# Minibinder variants against a Wzt C-terminal domain-containing protein

The target is a Wzt C-terminal domain-containing protein from Actinomycetota.

Target sequence: MQATLLLSDSAEVHNGRLYLMGGGLTWIWANFPTPMSVAGLFNLEHSELGRELQVSIRIFQEDGSPALGTDAGGNTFEYGFSDTITTPSNDVTYDAELDFVWSAKWFGLNLAPGVYQMCLISEETGETVGHQHFTAYASNN

Starting binder: SSLKLIRQYIFANDTHIVTLDFVNVGIYLNVGPRDEEYEKIKDLLKDVLHEVIELGLEEHTEENIQKVFKMFKDVLDKQGIKYVGVIN

Structure prediction before any mutation:
């Protein structure tokens, strides 16, 4: 599979359609819990129909190390989560079924200033199947 | 599949630009700049979008595109953000 990722202020999927606000977002404020949505436009191979695909979304710093958050107890953690994509059945042969829209949301990304990459990873292959860059800027306030 | 623009409606006032995009996979909305008024404008547009979904106007027929455009225009007019043009 391949995926185009769009970073946004809001993303919703209804009846297989993507409703996106602030699509093509390239930056957030650093050092503040900033909500962020991500939309995925998936292109599936025919062999990927009729099954469940395991994916994860991870955030990396410019040097390739994981982006870190801090919890209320002062412990560090890596931003990321996993999801299961249920693909259309193999008995569905429409080309539109190879196109799949998906969305997810962080309720607060609290990142140090820097350049980051959001990556969608196939758990089956370990390969990055979609990615997008963004920048966290220090606030002047 | 690639993202394809079907039609873009542009709205503006002295401070903000709003774009309403009908694309092959859905509806995209952009507001610029992302300033103190941004969140208010965004929330108004989300409310219109939810009404579009409730009315079942999701298919990009010309009739539905015109209805959806009118719904957004009516809300944006009340905010002083006027329709300025369209890109096909």
């Amino acid at each position: 599979m391949q995926a185009t990722l769009l970073l946004s202020d809001s993303a919703e999927v209804h009846n297989g359609r993507l409703y996106l606000m602030g699509g093509g977002l390239t930056w957030i404020w650093a050092n503040f819990p900033t909500p962020m949505s991500v939309a995925g436009l998936f292109n599936l191979e025919h062999s990927e129909l009729g099954r469940e695909l395991q994916v994860s979304i991870r955030i990396f710093q410019e040097d390739g190390s994981p982006a870190l958050g801090t919890d209320a107890g002062g412990n560090t953690f890596e931003y990321g989560f996993s999801d299961t994509i249920t693909t259309p059945s193999n008995d569905v042969t429409y080309d539109a079924e190879l196109d799949f829209v998906w969305s997810a949301k962080w309720f607060g990304l609290n990142l140090a200033p820097g350049v980051y990459q959001m990556c969608l990873i196939s758990e089956e292959t370990g390969e990055t199947v979609g990615h997008q860059h963004f920048t966290a800027y220090a606030s002047n306030n | 599949s690639s993202l394809k623009l079907i039609r873009q409606y542009i709205f503006a006032n002295d401070t903000h630009i709003v774009t309403l995009d009908f694309v092959n996979v859905g509806i995209y909305l952009n507001v610029g700049p992302r300033d103190e008024e941004y969140e208010k404008i965004k929330d108004l547009l989300k409310d219109v979008l939810h009404e579009v979904i409730e009315l079942g106007l999701e298919e990009h027929t010309e009739e539905n595109i015109q209805k959806v455009f009118k719904m957004f225009k009516d809300v944006l007019d009340k905010q002083g953000i006027k329709y300025v043009g369209v890109i096909n």

Every structure and shift in binding described here is predicted, not measured.

## Mutant 1

Assess whether changing R to V at position 34 of the binder damages binding.

Prediction: It does; binding suffers. Neither version of this loop gives a reliably placed binder, so contacts cannot explain why. The starting design remains the baseline, the best so far.

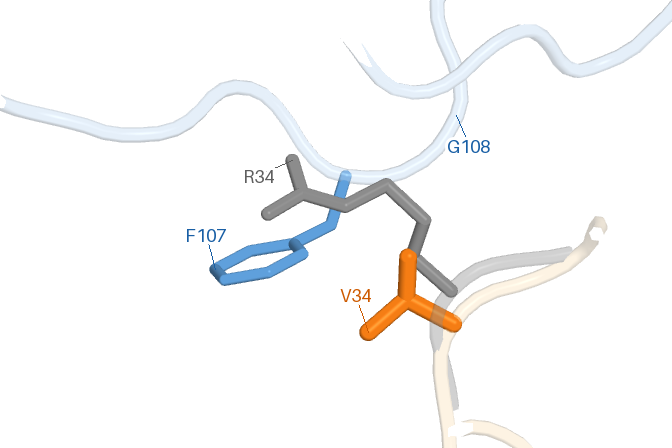
R to V at position 34, overlaid near target F107 and G108, with the old side chain gray, the new one orange and target residues blue. The close-ups each come from a single predicted structure, whose polar contacts are dashed; the discussion ignores those that don't recur across predictions.

## Mutant 2

Does binding survive S to N at position 1 plus R to K at position 34 intact?

Prediction: No, it weakens. Placement remains uncertain, and neither loop change can be blamed individually.

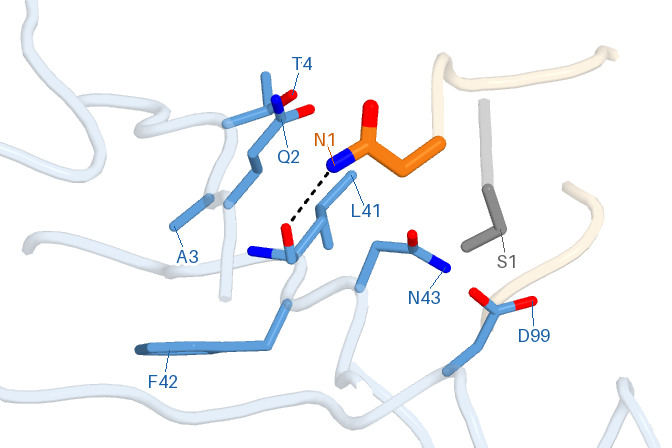
S to N at position 1, with target Q2, L41, F42 and D99.

## Mutant 3

How does binding shift, if at all, with L to F at position 29?

Prediction: It shifts downward. The binder's third strand gains a bulkier side chain, but there is no dependable complex to explain the decline.

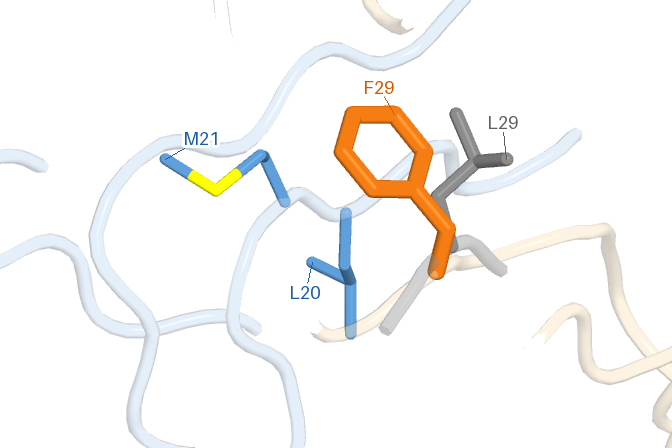
L to F at position 29, with target L20 and M21.

## Mutant 4

Evaluate Y to F at position 28: better binder, worse binder, or equivalent?

Prediction: A far better binder. The complex is now well defined, with F28 on the binder's third strand resting against target L6, L18 and L20. Removing the hydroxyl probably avoids burying a polar group among these leucines. This becomes the baseline.

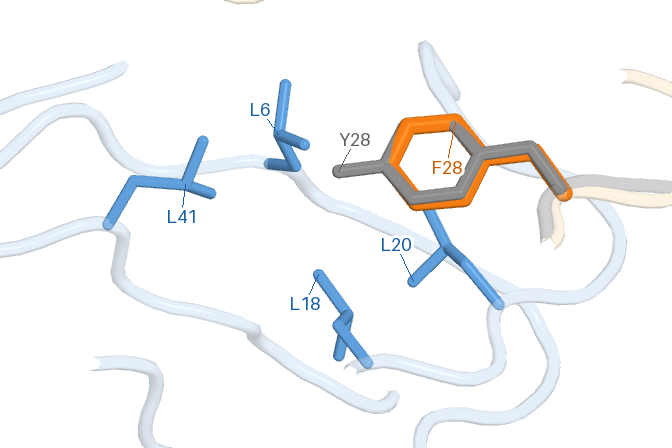
Y to F at position 28, with target L6, L18, L20 and L41.

## Mutant 5

How is binding affected by V to D at position 25?

Prediction: Very negatively. The binder's loop valine shares a backbone hydrogen bond with target L18 and nestles against L18, L41 and V101. With aspartate, the binder has no reliable placement, perhaps because a short, charged side chain suits this greasy patch poorly.

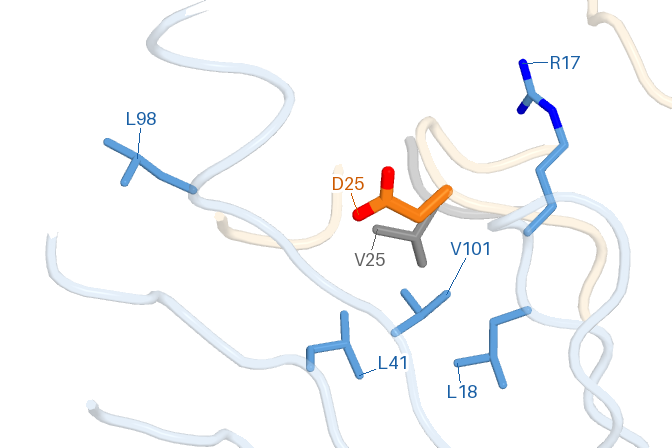
V to D at position 25, with target L18, L41 and V101.

## Mutant 6

Assess whether R to P at position 34 damages binding.

Prediction: It does; binding suffers. Binder R34 forms a salt bridge with target D9, whereas proline leans on target W27. Losing the charge pair seems to outweigh this contact and new ones from binder L3 and K42.

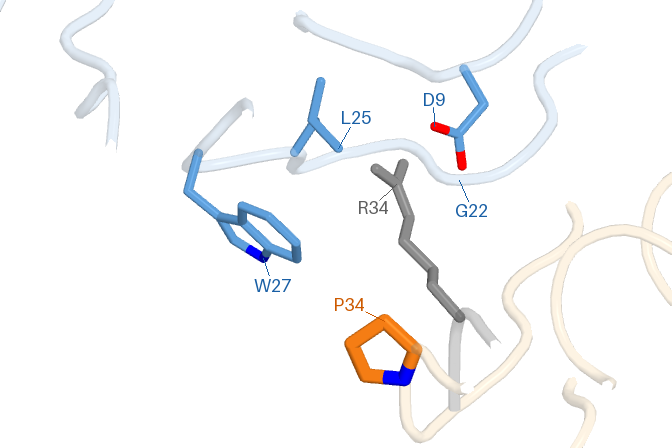
R to P at position 34, with target D9 and W27.

## Mutant 7

Does binding survive L to V at position 29 plus E to G at position 58 intact?

Prediction: Yes, and it improves. Like leucine, binder V29 pairs its backbone with target L20 and G22 and contacts M21. In a binder loop, E58 only grazes the target, while G58 hydrogen-bonds through its backbone to target R17. Valine's preference for strands and glycine's flexibility could each help, but their effects are not separated. Both enter the baseline.

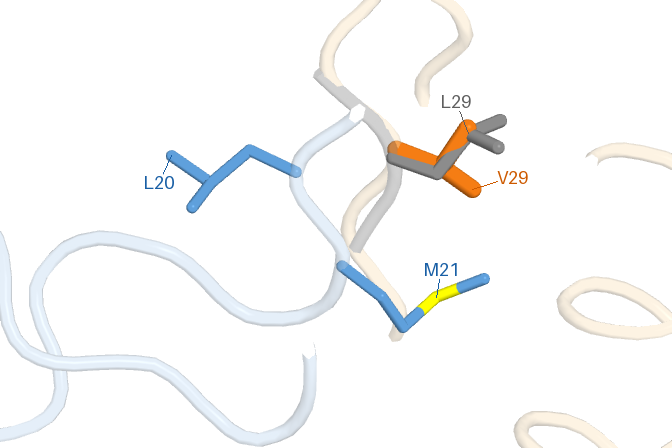
L to V at position 29, with target L20 and M21.

## Mutant 8

Can you tell how binding shifts, if at all, with G to D at position 56?

Prediction: It shifts sharply downward, and the complex becomes uncertain. Binder G56 has no consistent target contact to lose; its loop may need a backbone shape that favors glycine.

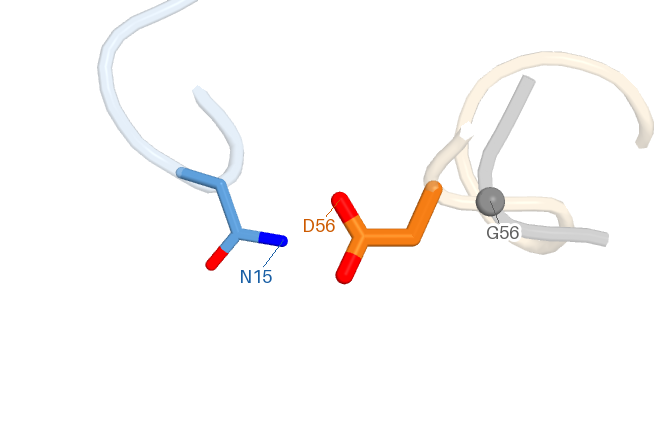
G to D at position 56, overlaid on the baseline pose near target N15.

## Mutant 9

Evaluate S to M at position 1 plus V to I at position 29: better, worse, or equivalent?

Prediction: About equivalent. Binder S1 merely skims the target, whereas M1 lies against target L41, F42, D99, F100 and V101. Binder I29 keeps valine's backbone bonds and contact with target M21. The extra packing brings no clear net gain, and the baseline stays.

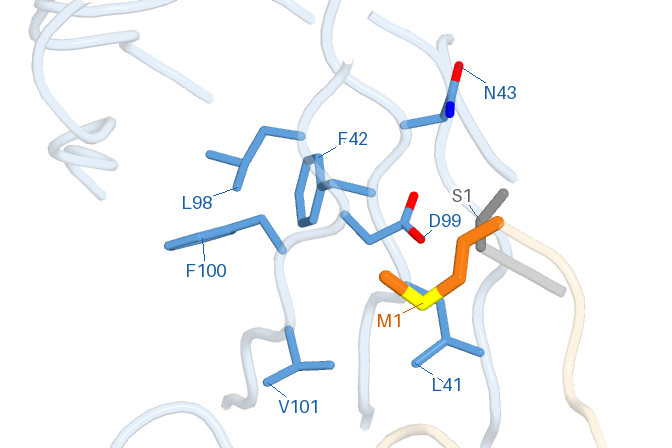
S to M at position 1, with target L41, F42, D99, F100 and V101.

## Mutant 10

How is binding affected by S to M at position 1 plus L to D at position 44?

Prediction: It isn't, really. Methionine again adds packing, here against target L41, D99 and F100. Position 44, in the binder's first helix, makes no lasting target contact with either side chain. Neither change is kept.

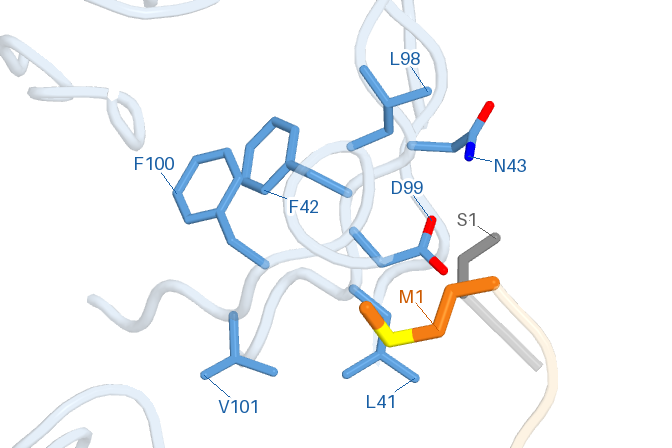
S to M at position 1, with target L41, D99 and F100.

## Mutant 11

Assess whether N to D at position 30 plus Y to F at position 38 damages binding.

Prediction: It does, severely. In the baseline, the binder's strand residue N30 hydrogen-bonds to the backbone of target G23, and its helix residue Y38 to target D9. Both replacements remove hydrogen-bond donors, so either could explain why the mutant no longer docks convincingly.

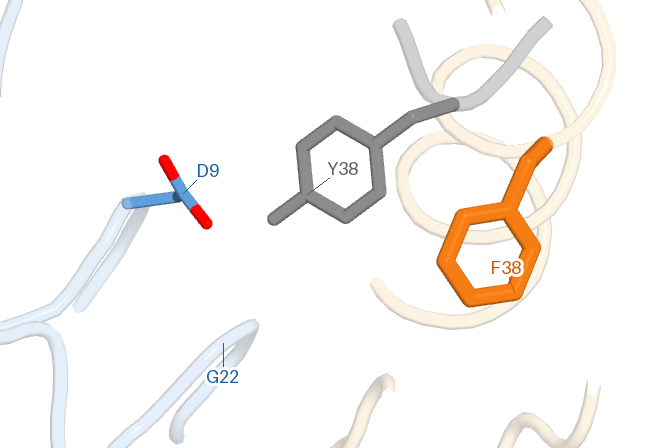
Y to F at position 38, overlaid on the baseline pose near target D9 and G22.

## Mutant 12

Does binding survive S to I at position 2 plus G to M at position 58 intact?

Prediction: No, it weakens. Binder position 2 only brushes the target either way. Methionine reaches target H14, N15 and Y19, but the hydrogen bonds from binder G58 and H60 to target R17 disappear. That loss is a plausible cause, though neither change is tested alone.

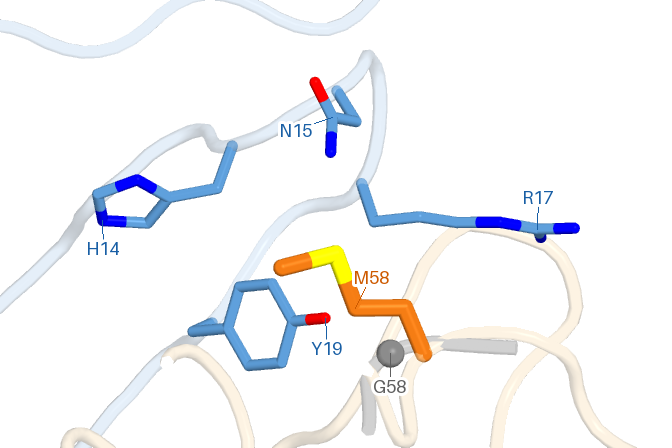
G to M at position 58, with target H14, N15, R17 and Y19.

## Mutant 13

How does binding shift, if at all, with N to M at position 24 plus Y to M at position 38?

Prediction: It falls steeply, leaving no trustworthy complex. The binder's loop residue N24 hardly meets the target, whereas Y38 touches and hydrogen-bonds to target D9. Methionine cannot supply that bond, a likely cost, although position 24 may also matter.

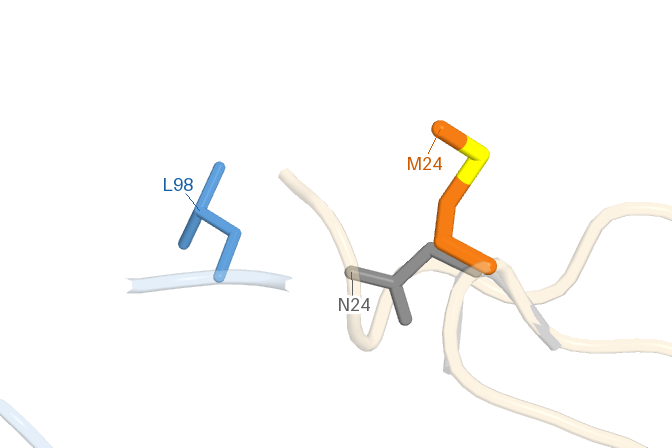
N to M at position 24, overlaid on the baseline pose near target L98.

## Mutant 14

Evaluate K to G at position 46: better, worse, or equivalent?

Prediction: About equivalent. The binder's helix lysine touches target S10 but sits near the similarly charged target K105. Glycine just grazes target M21, so lost packing and relieved repulsion may cancel. The baseline stays.

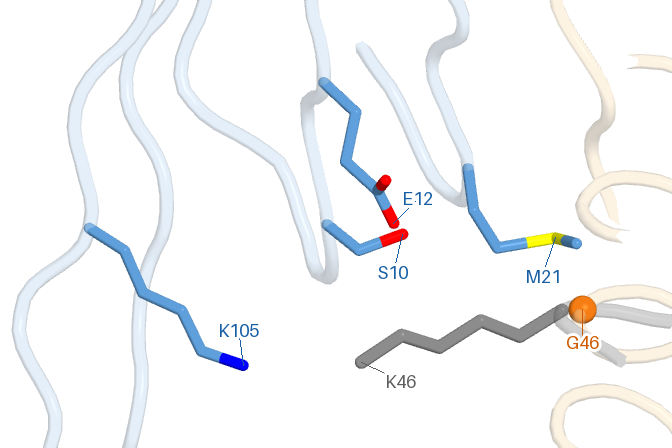
K to G at position 46, with target S10, M21 and K105.

## Mutant 15

How is binding affected by G to R at position 26?

Prediction: Very negatively. The binder's loop glycine lightly touches target R17 and L18, and with arginine the placement becomes unreliable. Crowding, repulsion from target R17 or backbone strain could be responsible.

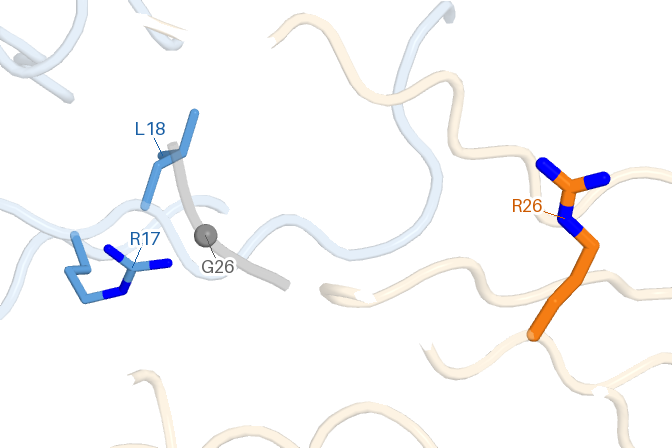
G to R at position 26, overlaid on the baseline pose near target R17 and L18.

## Mutant 16

Assess whether V to K at position 25 plus K to D at position 46 damages binding.

Prediction: It doesn't; binding is roughly stable. Binder K25 retains the backbone bond to target L18 and contact with V101, adding a salt bridge to target D99. Its hydrocarbon stem may stand in for valine. Binder position 46 trades packing against target S10 for a hydrogen bond. Neither change is kept.

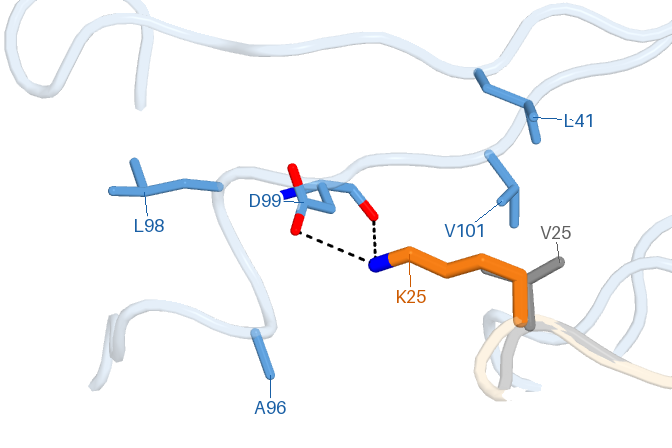
V to K at position 25, with target L41, D99 and V101.

## Mutant 17

Does binding survive V to G at position 25 intact?

Prediction: No, it weakens greatly. The backbone bond to target L18 persists, but contact with target V101 vanishes, and binder H60 releases target R17. A side chain here apparently supplies packing and may steady the loop.

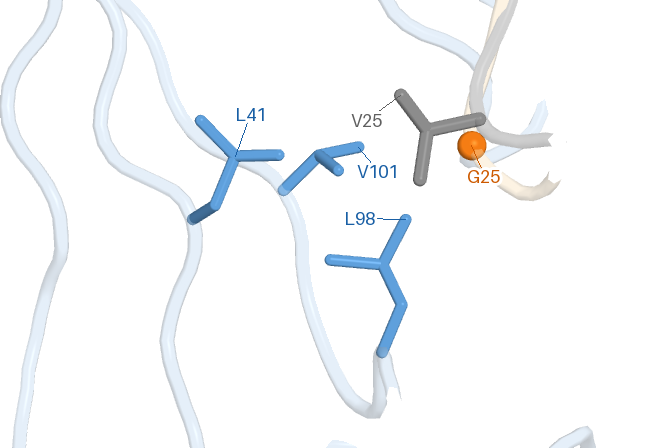
V to G at position 25, with target L41, L98 and V101.

## Mutant 18

Can you tell how binding shifts, if at all, with R to L at position 34?

Prediction: It shifts downward. Leucine loses arginine's salt bridge to target D9 and contact with W27, while binder G58 and H60 lose their hydrogen bonds to target R17. As with proline, the missing charge pair probably contributes.

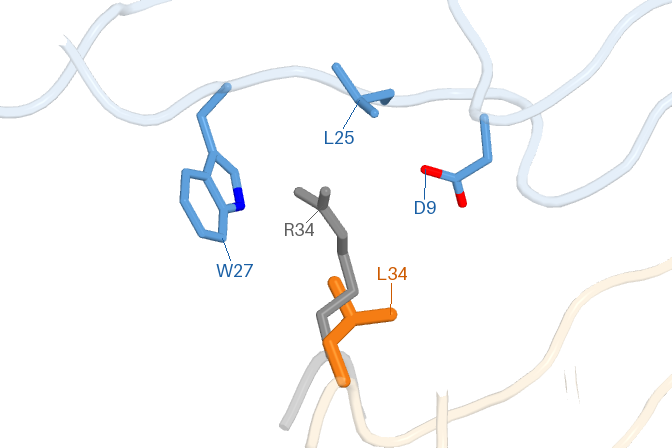
R to L at position 34, with target D9, L25 and W27.

## Mutant 19

Evaluate K to R at position 42 plus K to I at position 46: better, worse, or equivalent?

Prediction: A better binder. On the binder's helix, R42 keeps lysine's contacts with target D9 and M21 and adds a salt bridge to D9. Binder I46 still touches target S10, gains M21 and removes a like charge near target K105. Either change may help, and both enter the baseline.

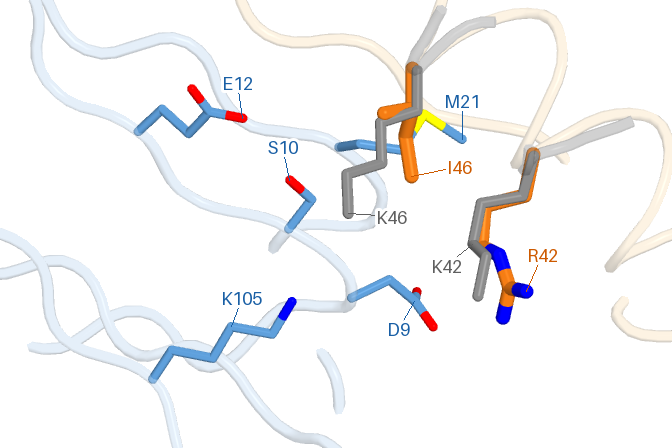
K to R at position 42 and K to I at position 46, with target D9, S10, M21 and K105.

## What the predictions favor

Mutant 19 is the best design overall, with far better predicted binding than the start. It carries F28, V29, R42, I46 and G58.

Final binder: SSLKLIRQYIFANDTHIVTLDFVNVGIFVNVGPRDEEYEKIRDLLIDVLHEVIELGLGEHTEENIQKVFKMFKDVLDKQGIKYVGVIN

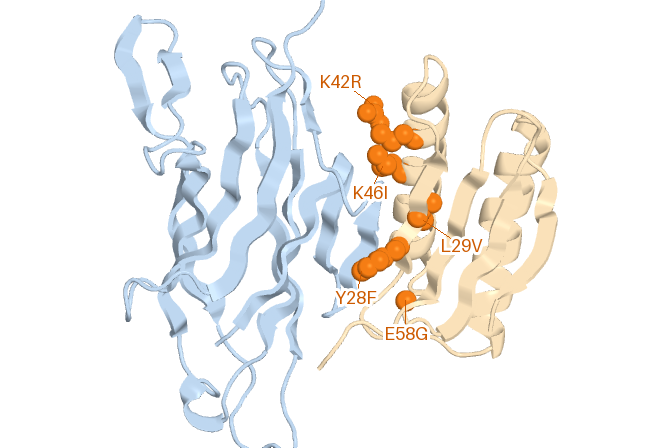
The whole final complex, with the target pale blue, the binder pale orange and side chains that differ from the start as orange spheres.

The predictions favor a binder whose backbone at positions 25, 27 and 29 pairs with target L18, L20 and G22. Along this stretch, they prefer phenylalanine at 28 against the target's leucines, valine or isoleucine at 29 against target M21, and enough hydrocarbon at 25 to reach target V101.

Around that core, the favored design meets target D9 with arginines at 34 and 42 and tyrosine at 38. Binder L45 and I46 cover target M21, and binder I53 rests on target H14 and Y19. Hydrogen bonds link binder N30 to target G23, binder H50 to target E12, and binder G58 and H60 to target R17.

In the binder, the predictions argue against tyrosine at 28, aspartate or glycine at 25, arginine at 26, aspartate at 56 and replacing R34. Paired changes also suggest preserving the donors at 30 and 38 and the glycine at 58.